# Recognition of a Streptomyces SMI1/KNR4 family protein by a minibinder

The target is an SMI1/KNR4 family protein from Streptomyces.

Target sequence: MRPGPWRQAVHQSCPEAEFGEPVHPDRVADAEQRLGCRLPSQLADLLRETDGIVGHDGVDTVWTLHRIVEDNLRFWSDSGFAALYMPFQPLLFFGDNGGGDQFAFVRTPPRADIFVWEHEDDSRRWVAGDLRDYLGRSLADGDDDWYRHRA

Starting binder sequence: MSPAVRAYRELKAAKGDPEKIREVLLKHRDFFSQIKLEQFPVLPRDETVVFKPTKAEWDAIEEVYDELFVQ

A model of the two together, with the target as the first chain:
């Protein structure tokens, strides 16, 4: 069976990448109902090929659908976070660097570009133009802080 | 420098001073009034902009924004 374009692109950059089972469209629809928003089209397409991606060194480069739903609902509604951080509601987290920093699409309004949330200082910074750009950048060097080295 | 980068740098330079925040938000009103405050940290599409006010600075921005644009 031939891998889809998302799995193929990831494998080319990270031959040791681990993939999950394809996510059925009904699960995507259910997730969108729980989240109250549509998933970005590239993320939905990727999930139909694989439920998450584990990249270099076991890093959750793309989370499973289950984790995307559970963690974002928590980040959006947790009163403890609201007391400490700027709002998370405009972000849809979908991956991390293995060290606490997390990557997100902009959710409101819906956009394809990607930001990093750096947990130590609550900073928010643009890091990629879309999911494919994110995968290329995050898997190219295998560094867990690749987004800090760019000019 | 893009207008968005300039607006955000001016906002950070206000350091939580309500009068300076008001000046910046009004100076760049066409940019800031069209979006919800919660979107401010993710509005710039520029990897050189790191938006990280202190919590006190953020609260001051929120208070002035609400006064000016939300009523």
């Amino acid at each position: 069976m031939r891998p889809g374009p998302w799995r193929q692109a990831v494998h080319q950059s990270c031959p040791e990448a681990e993939f999950g089972e394809p996510v059925h469209p009904d699960r995507v629809a259910d997730a969108e109902q729980r989240l109250g928003c549509r998933l970005p089209s590239q993320l939905a397409d990727l999930l139909r090929e694989t439920d998450g991606i584990v990249g270099h060194d076991g890093v959750d480069t793309v989370w499973t659908l289950h984790r995307i739903v559970e963690d974002n609902l928590r980040f959006w509604s947790d009163s403890g976070f609201a007391a400490l951080y700027m709002p998370f509601q405009p972000l849809l987290f979908f991956g991390d660097n293995g060290g606490g920093d997390q990557f997100a699409f902009v959710r409101t309004p819906p956009r394809a570009d990607i930001f990093v949330w750096e947990h130590e200082d609550d900073s928010r910074r643009w890091v990629a133009g879309d999911l494919r750009d994110y995968l290329g950048r995050s898997l190219a060097d295998g560094d867990d802080d690749w987004y800090r080295h760019r000019a | 420098m893009s207008p968005a980068v300039r607006a955000y740098r001016e906002l950070k330079a206000a350091k939580g001073d309500p009068e300076k925040i008001r000046e910046v938000l009004l100076k760049h009103r066409d940019f800031f009034s069209q979006i919800k405050l919660e979107q401010f940290p993710v509005l710039p599409r520029d990897e050189t902009v790191v938006f990280k006010p202190t919590k006190a600075e953020w609260d001051a921005i929120e208070e002035v924004y609400d006064e000016l644009f939300v009523q």

All structures and binding outcomes here are predictions from modeled interfaces, not measurements.

## 1. F51I

The binder's loop residue Phe51 rests against target Met86 and shares a backbone hydrogen bond with target Arg124. The prediction for F51I: a far worse binder. No reliable complex emerges. In this sequence context, the loop may depend on the aromatic ring or accommodate a β-branched residue poorly. The starting design remains the current lead.

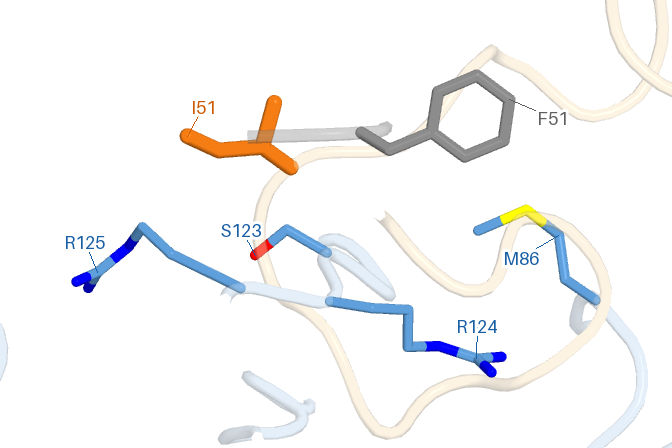
F51I overlaid on the earlier pose, with the old side chain gray, the new one orange, and target Met86, Ser123, Arg124 and Arg125 blue. Only one of the repeated predictions is pictured each time, with dashes for its possible hydrogen bonds; a bond that most other predictions lack is treated as absent in the text.

## 2. Q39D+F51I

This design repeats F51I and replaces binder Gln39, a loop residue hydrogen-bonded to the backbone of target Thr108. When the pair is modeled, the complex is greatly destabilized. Its geometry is uncertain; aspartate does not rescue F51I, and its own effect cannot be separated.

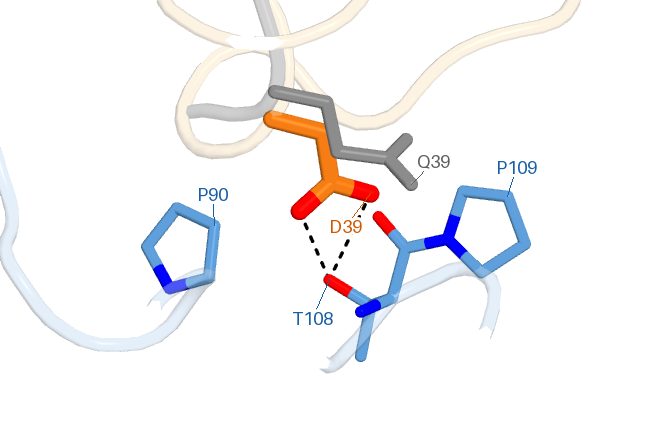
Q39D near target Pro90, Thr108 and Pro109.

## 3. V42A

Val42, in the binder's loop, nestles among target Leu91, Val106 and Phe115, while its backbone hydrogen-bonds to target Arg111. Predicted binding after V42A deteriorates sharply. The binder cannot be placed with confidence, probably because a lone methyl group leaves this hydrophobic pocket underfilled.

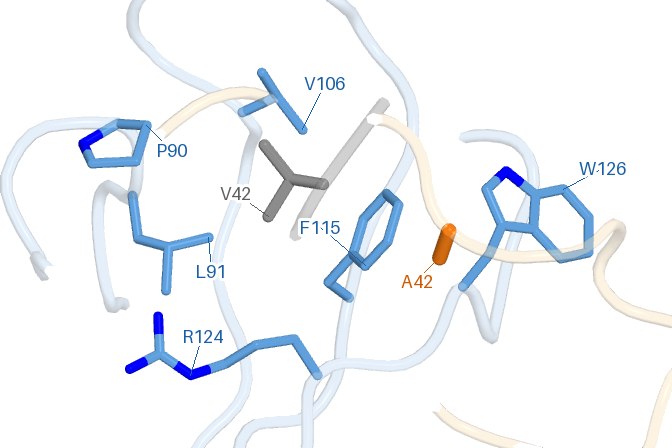
V42A overlaid on the earlier pose, among target Leu91, Val106 and Phe115.

## 4. P44A+T48S

In the same loop, Pro44 only grazes target Phe115 and Trp126, and binder Thr48 has no lasting partner. With P44A+T48S, the binder is predicted to hold the target much more firmly, and this design becomes the current lead.

Both new residues remain peripheral, but their neighbors shift. Binder Glu47 gains a backbone hydrogen bond to target Arg125, and binder Val42 and Val50 reach target Arg124 and Ser123, respectively. Binder Pro41 and Phe51 lose their links to Arg124. The loop may settle more comfortably, though neither change can be credited alone.

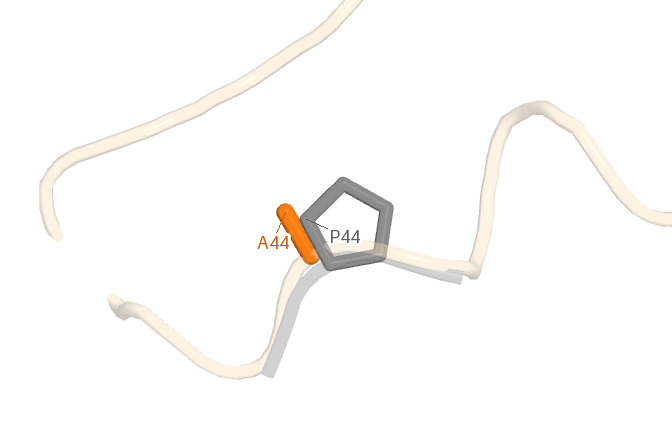
P44A, with no target residue near enough to be drawn.

## 5. E47V

Besides its new backbone bond, binder Glu47 lies against target Trp126 and forms a salt bridge with target Arg137. Against the target, the E47V variant is predicted to perform far worse than the current lead. No dependable binding mode is found, plausibly because short, neutral valine cannot replace the ion pair.

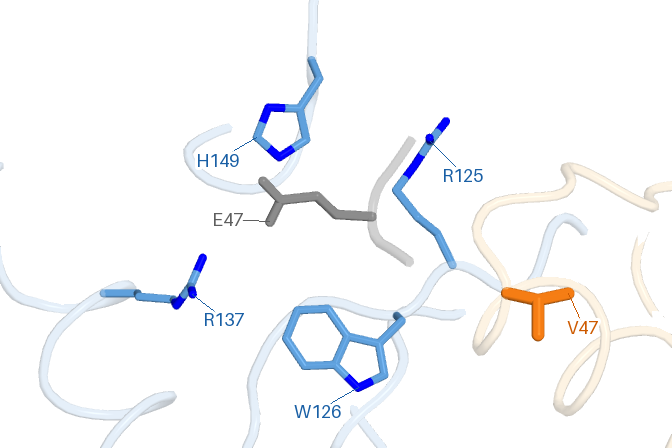
E47V overlaid on the earlier pose, near target Arg125, Trp126 and Arg137.

## 6. V42I+V50S

Binder Val42 now touches target Val106, Phe115 and Arg124, while binder Val50, further along the loop, meets target Ser123 and Arg125. For the V42I+V50S variant, the modeled interface binds far worse. The placement is unreliable. Isoleucine may be the wrong shape for the pocket, serine may sacrifice useful packing, or both.

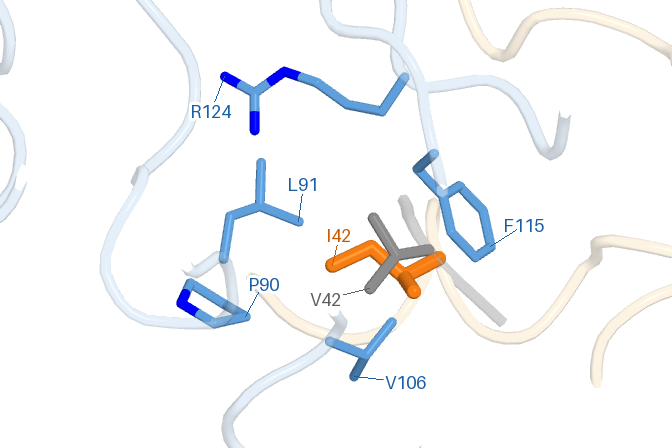
V42I among target Leu91, Val106, Phe115 and Arg124.

## 7. E38M+W58M

The binder's loop residue Glu38 contacts target Pro87 and Pro90, and Trp58, in its third helix, covers target Met86 and Pro87. The computed result of E38M+W58M: a much worse binder. No convincing complex forms. Flexible methionine may substitute poorly for the broad indole ring, although losing the glutamate could also matter.

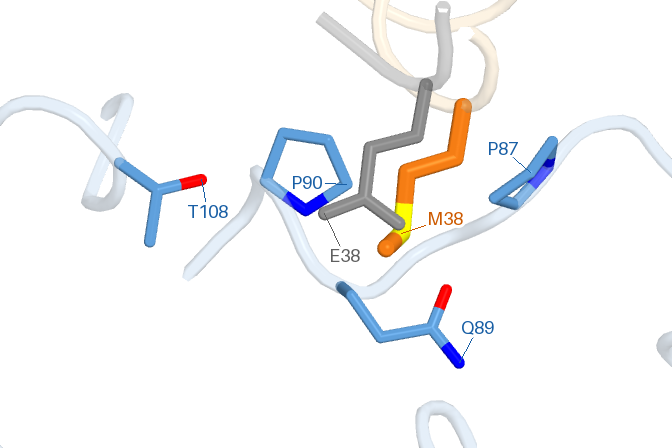
E38M overlaid on the earlier pose, beside target Pro87 and Pro90.

## 8. F51I

In the current lead, which carries P44A+T48S, Phe51 touches target Met86 but lacks its original backbone bond. When F51I is modeled in this setting, the complex is stabilized, and the change is carried forward.

Binder Ile51 gives up Met86 and restores the backbone hydrogen bond with target Arg124, which now meets binder Pro41 instead of Val42. Binder Val50 leaves target Ser123, and binder Lys52 loses its salt bridge to target Asp121. Isoleucine's preference for an extended backbone may suit the altered loop. The contrast with design 1 shows how strongly a change depends on its neighbors.

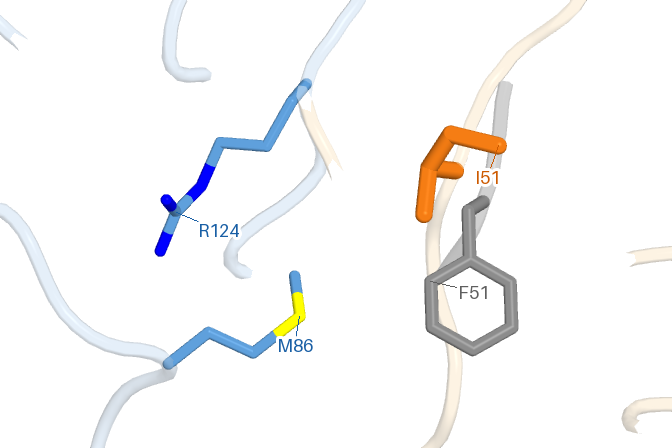
F51I beside target Met86 and Arg124.

## 9. K52R

The binder's loop residue Lys52 leans on target Ser123. Predicted binding after K52R remains comparable, so the current lead stands. Arginine keeps that contact and forms a salt bridge with target Asp121, whose benefit may be offset by the cost of desolvating and ordering the side chain.

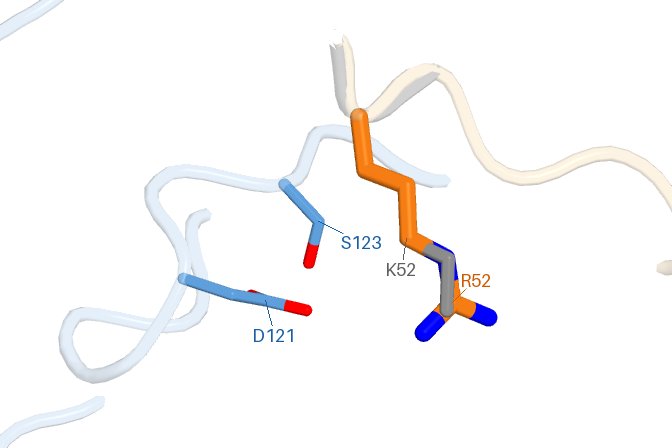
K52R beside target Asp121 and Ser123.

## 10. Q39A+K52R

Here K52R is joined by truncation of binder Gln39, the hydrogen-bond partner of target Thr108. With Q39A+K52R, the binder is expected to hold the target far less firmly. It finds no well-defined position. Since K52R alone is neutral, loss of the glutamine side chain is the likely cause.

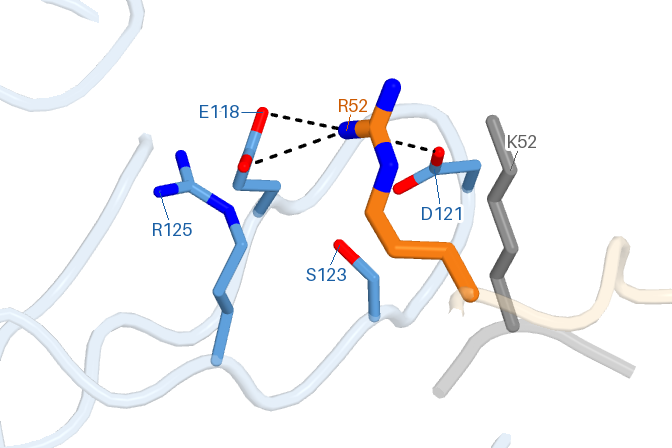
K52R near target Glu118, Asp121, Ser123 and Arg125.

## 11. E38N+K52I

Binder Glu38 lies along target Pro87 and Pro90, and binder Lys52 along target Ser123. In the model, the E38N+K52I variant performs far worse than the current lead. No trustworthy structure results. Both changes shorten a side chain and remove a charge, so either could be responsible.

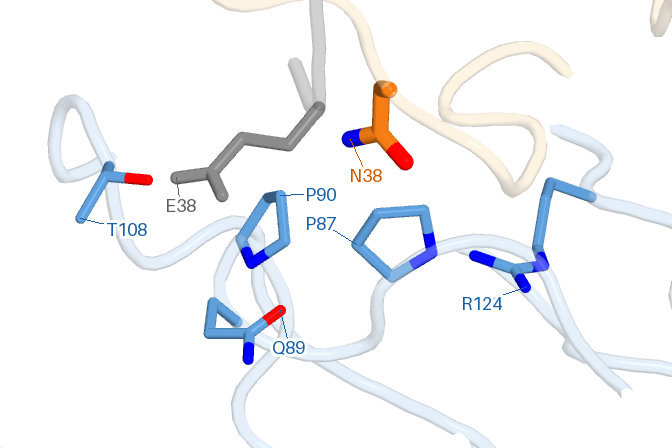
E38N overlaid on the earlier pose, near target Pro87, Gln89 and Pro90.

## 12. Q39V+R45M

Binder Gln39 bonds to the target backbone. Arg45, in the same loop, pairs with target Asp113 and touches target Trp126 and the like-charged Arg111. For the Q39V+R45M variant, the interface is predicted to bind much worse.

Binder Val39 makes no stable contact, while binder Met45 turns toward target Leu91, Phe115 and Arg124, and binder Val42 loses Leu91. The added nonpolar packing apparently cannot repay the lost hydrogen bond and salt bridge.

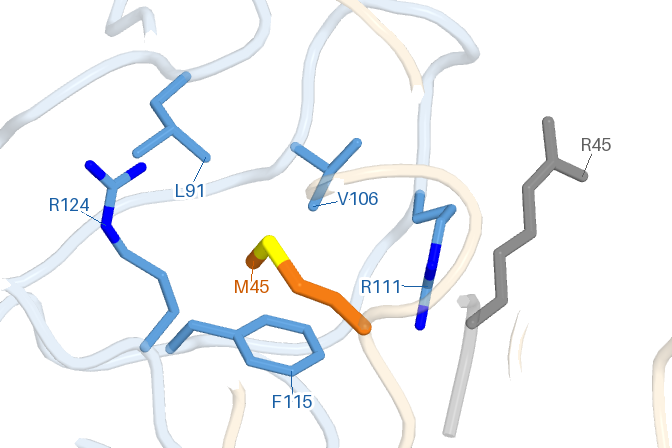
R45M, with the old binder overlaid on the new pose, near target Leu91, Arg111, Phe115 and Arg124.

## 13. V50D

Binder Val50 sits against target Arg125. Computed binding after V50D deteriorates severely, leaving the pose unresolved. Although aspartate offers the arginine an opposite charge, this position seems to need valine's nonpolar surface or its preference for an extended backbone.

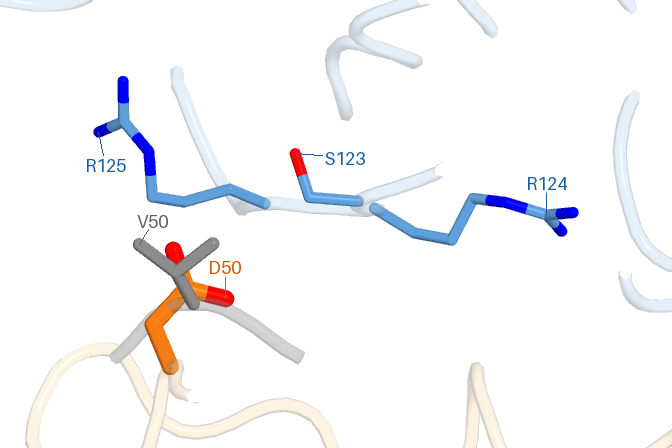
V50D alongside target Ser123, Arg124 and Arg125.

## 14. Q39M+E47L

Binder Gln39 bonds to target Thr108, and binder Glu47 now forms salt bridges with both Arg137 and Arg150 of the target. When Q39M+E47L is modeled, the complex is strongly destabilized. No credible arrangement appears. As with E47V, losing the carboxylate is a plausible cause, though Q39M may contribute.

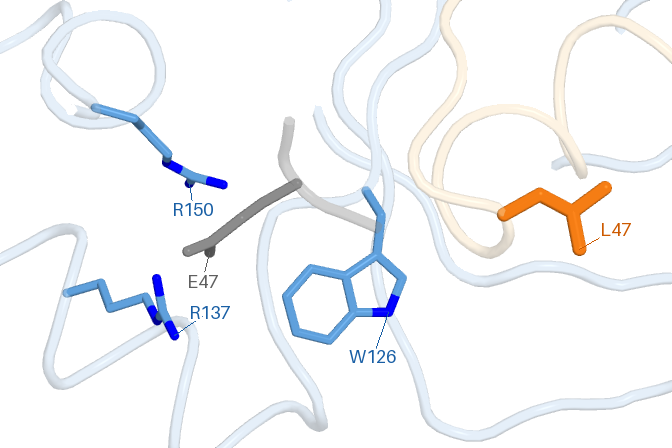
E47L overlaid on the earlier pose, near target Trp126, Arg137 and Arg150.

## 15. V42Y+P53F

Binder Val42 occupies the pocket of target Leu91, Val106 and Phe115, and the binder's loop residue Pro53 touches target Met86. Predicted binding after V42Y+P53F improves, making this design the current lead.

Binder Tyr42 keeps valine's contacts, extends to target Pro90 and Arg124, and hydrogen-bonds to the latter. Binder Phe53 stays on Met86, and binder Lys52 regains target Asp121, although binder Pro41 and Val50 lose target Met86 and Arg125, respectively. A fuller pocket with a polar bond at its rim may explain the gain, but neither change is tested alone.

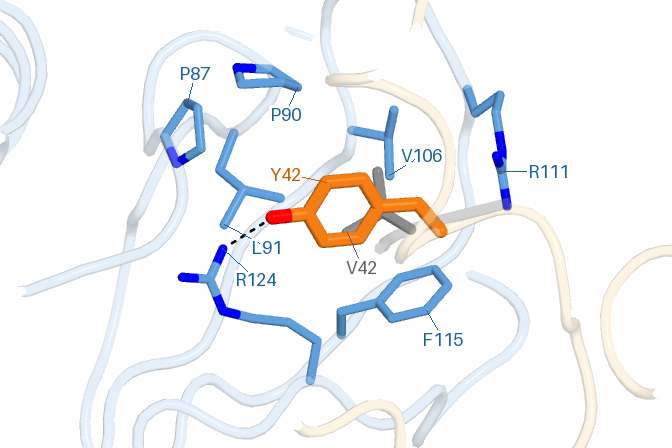
V42Y among target Pro90, Leu91, Val106, Phe115 and Arg124.

## 16. Q39M+R45H

Binder Gln39 still bonds to target Thr108, and binder Arg45 pairs with target Asp113 while touching target Trp126. With Q39M+R45H, the modeled binder holds the target less firmly.

Methionine spreads over target Pro90, Val106, Thr108 and Pro109, and histidine meets target Phe115 and Trp126. Both original polar links disappear, as does the backbone bond from binder Glu47 to target Arg125. Packing again seems an inadequate substitute.

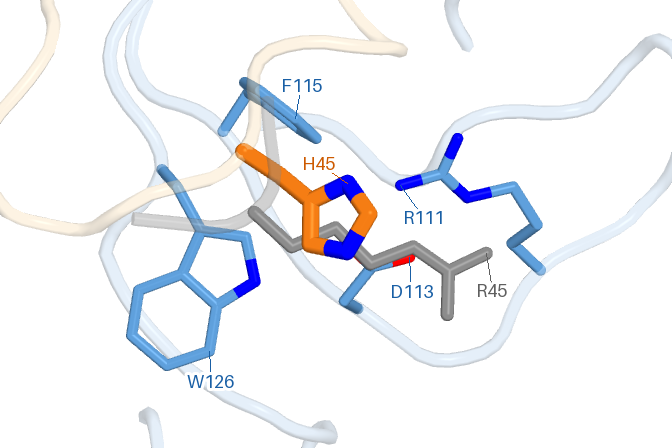
R45H near target Arg111, Asp113, Phe115 and Trp126.

## 17. L43F+D46E

The binder's loop residues Leu43 and Asp46 merely brush target Arg111 and Trp126, respectively. The L43F+D46E variant is predicted to perform on par with the current lead and is not retained. Although binder Val50 regains target Arg125, both new side chains remain marginal, which probably explains the similar result.

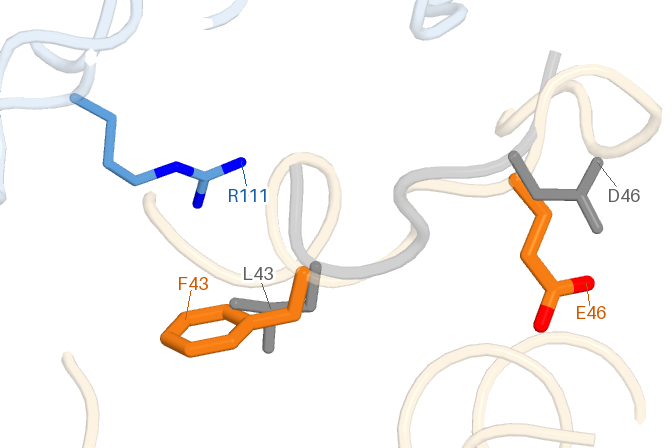
L43F+D46E near target Arg111.

## The resulting binder

Design 15 is the best overall. It carries V42Y+P44A+T48S+F51I+P53F and is predicted to bind far better than the starting design.

Final sequence: MSPAVRAYRELKAAKGDPEKIREVLLKHRDFFSQIKLEQFPYLARDESVVIKFTKAEWDAIEEVYDELFVQ

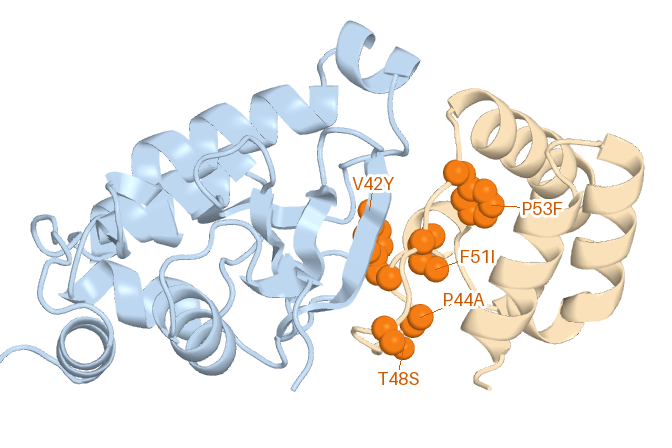
The final complex, with the target pale blue, the binder pale orange, and side chains that differ from the start as orange spheres.

## What the target wants from a binder

The predictions favor a loop that combines a hydrophobic anchor with specific polar links. Binder position 42 fills the pocket of target Leu91, Val106 and Phe115, with tyrosine also reaching target Arg124. Around it, the favored binder residues are Gln39 for the backbone of target Thr108, Arg45 for target Asp113, and Glu47 for target Arg137.

Further along, the models favor valine over aspartate at binder position 50, and isoleucine at 51 once Ala44 and Ser48 are present. Binder Phe53 and Trp58 cover target Met86. Binder Trp58 and Glu38 seem worth keeping, though the evidence comes only from paired changes, while positions 43, 46 and 52 tolerate similar side chains.

The predictions argue against shrinking the anchor, trading its flanking polar links for nonpolar packing, and assuming that an extra salt bridge will help.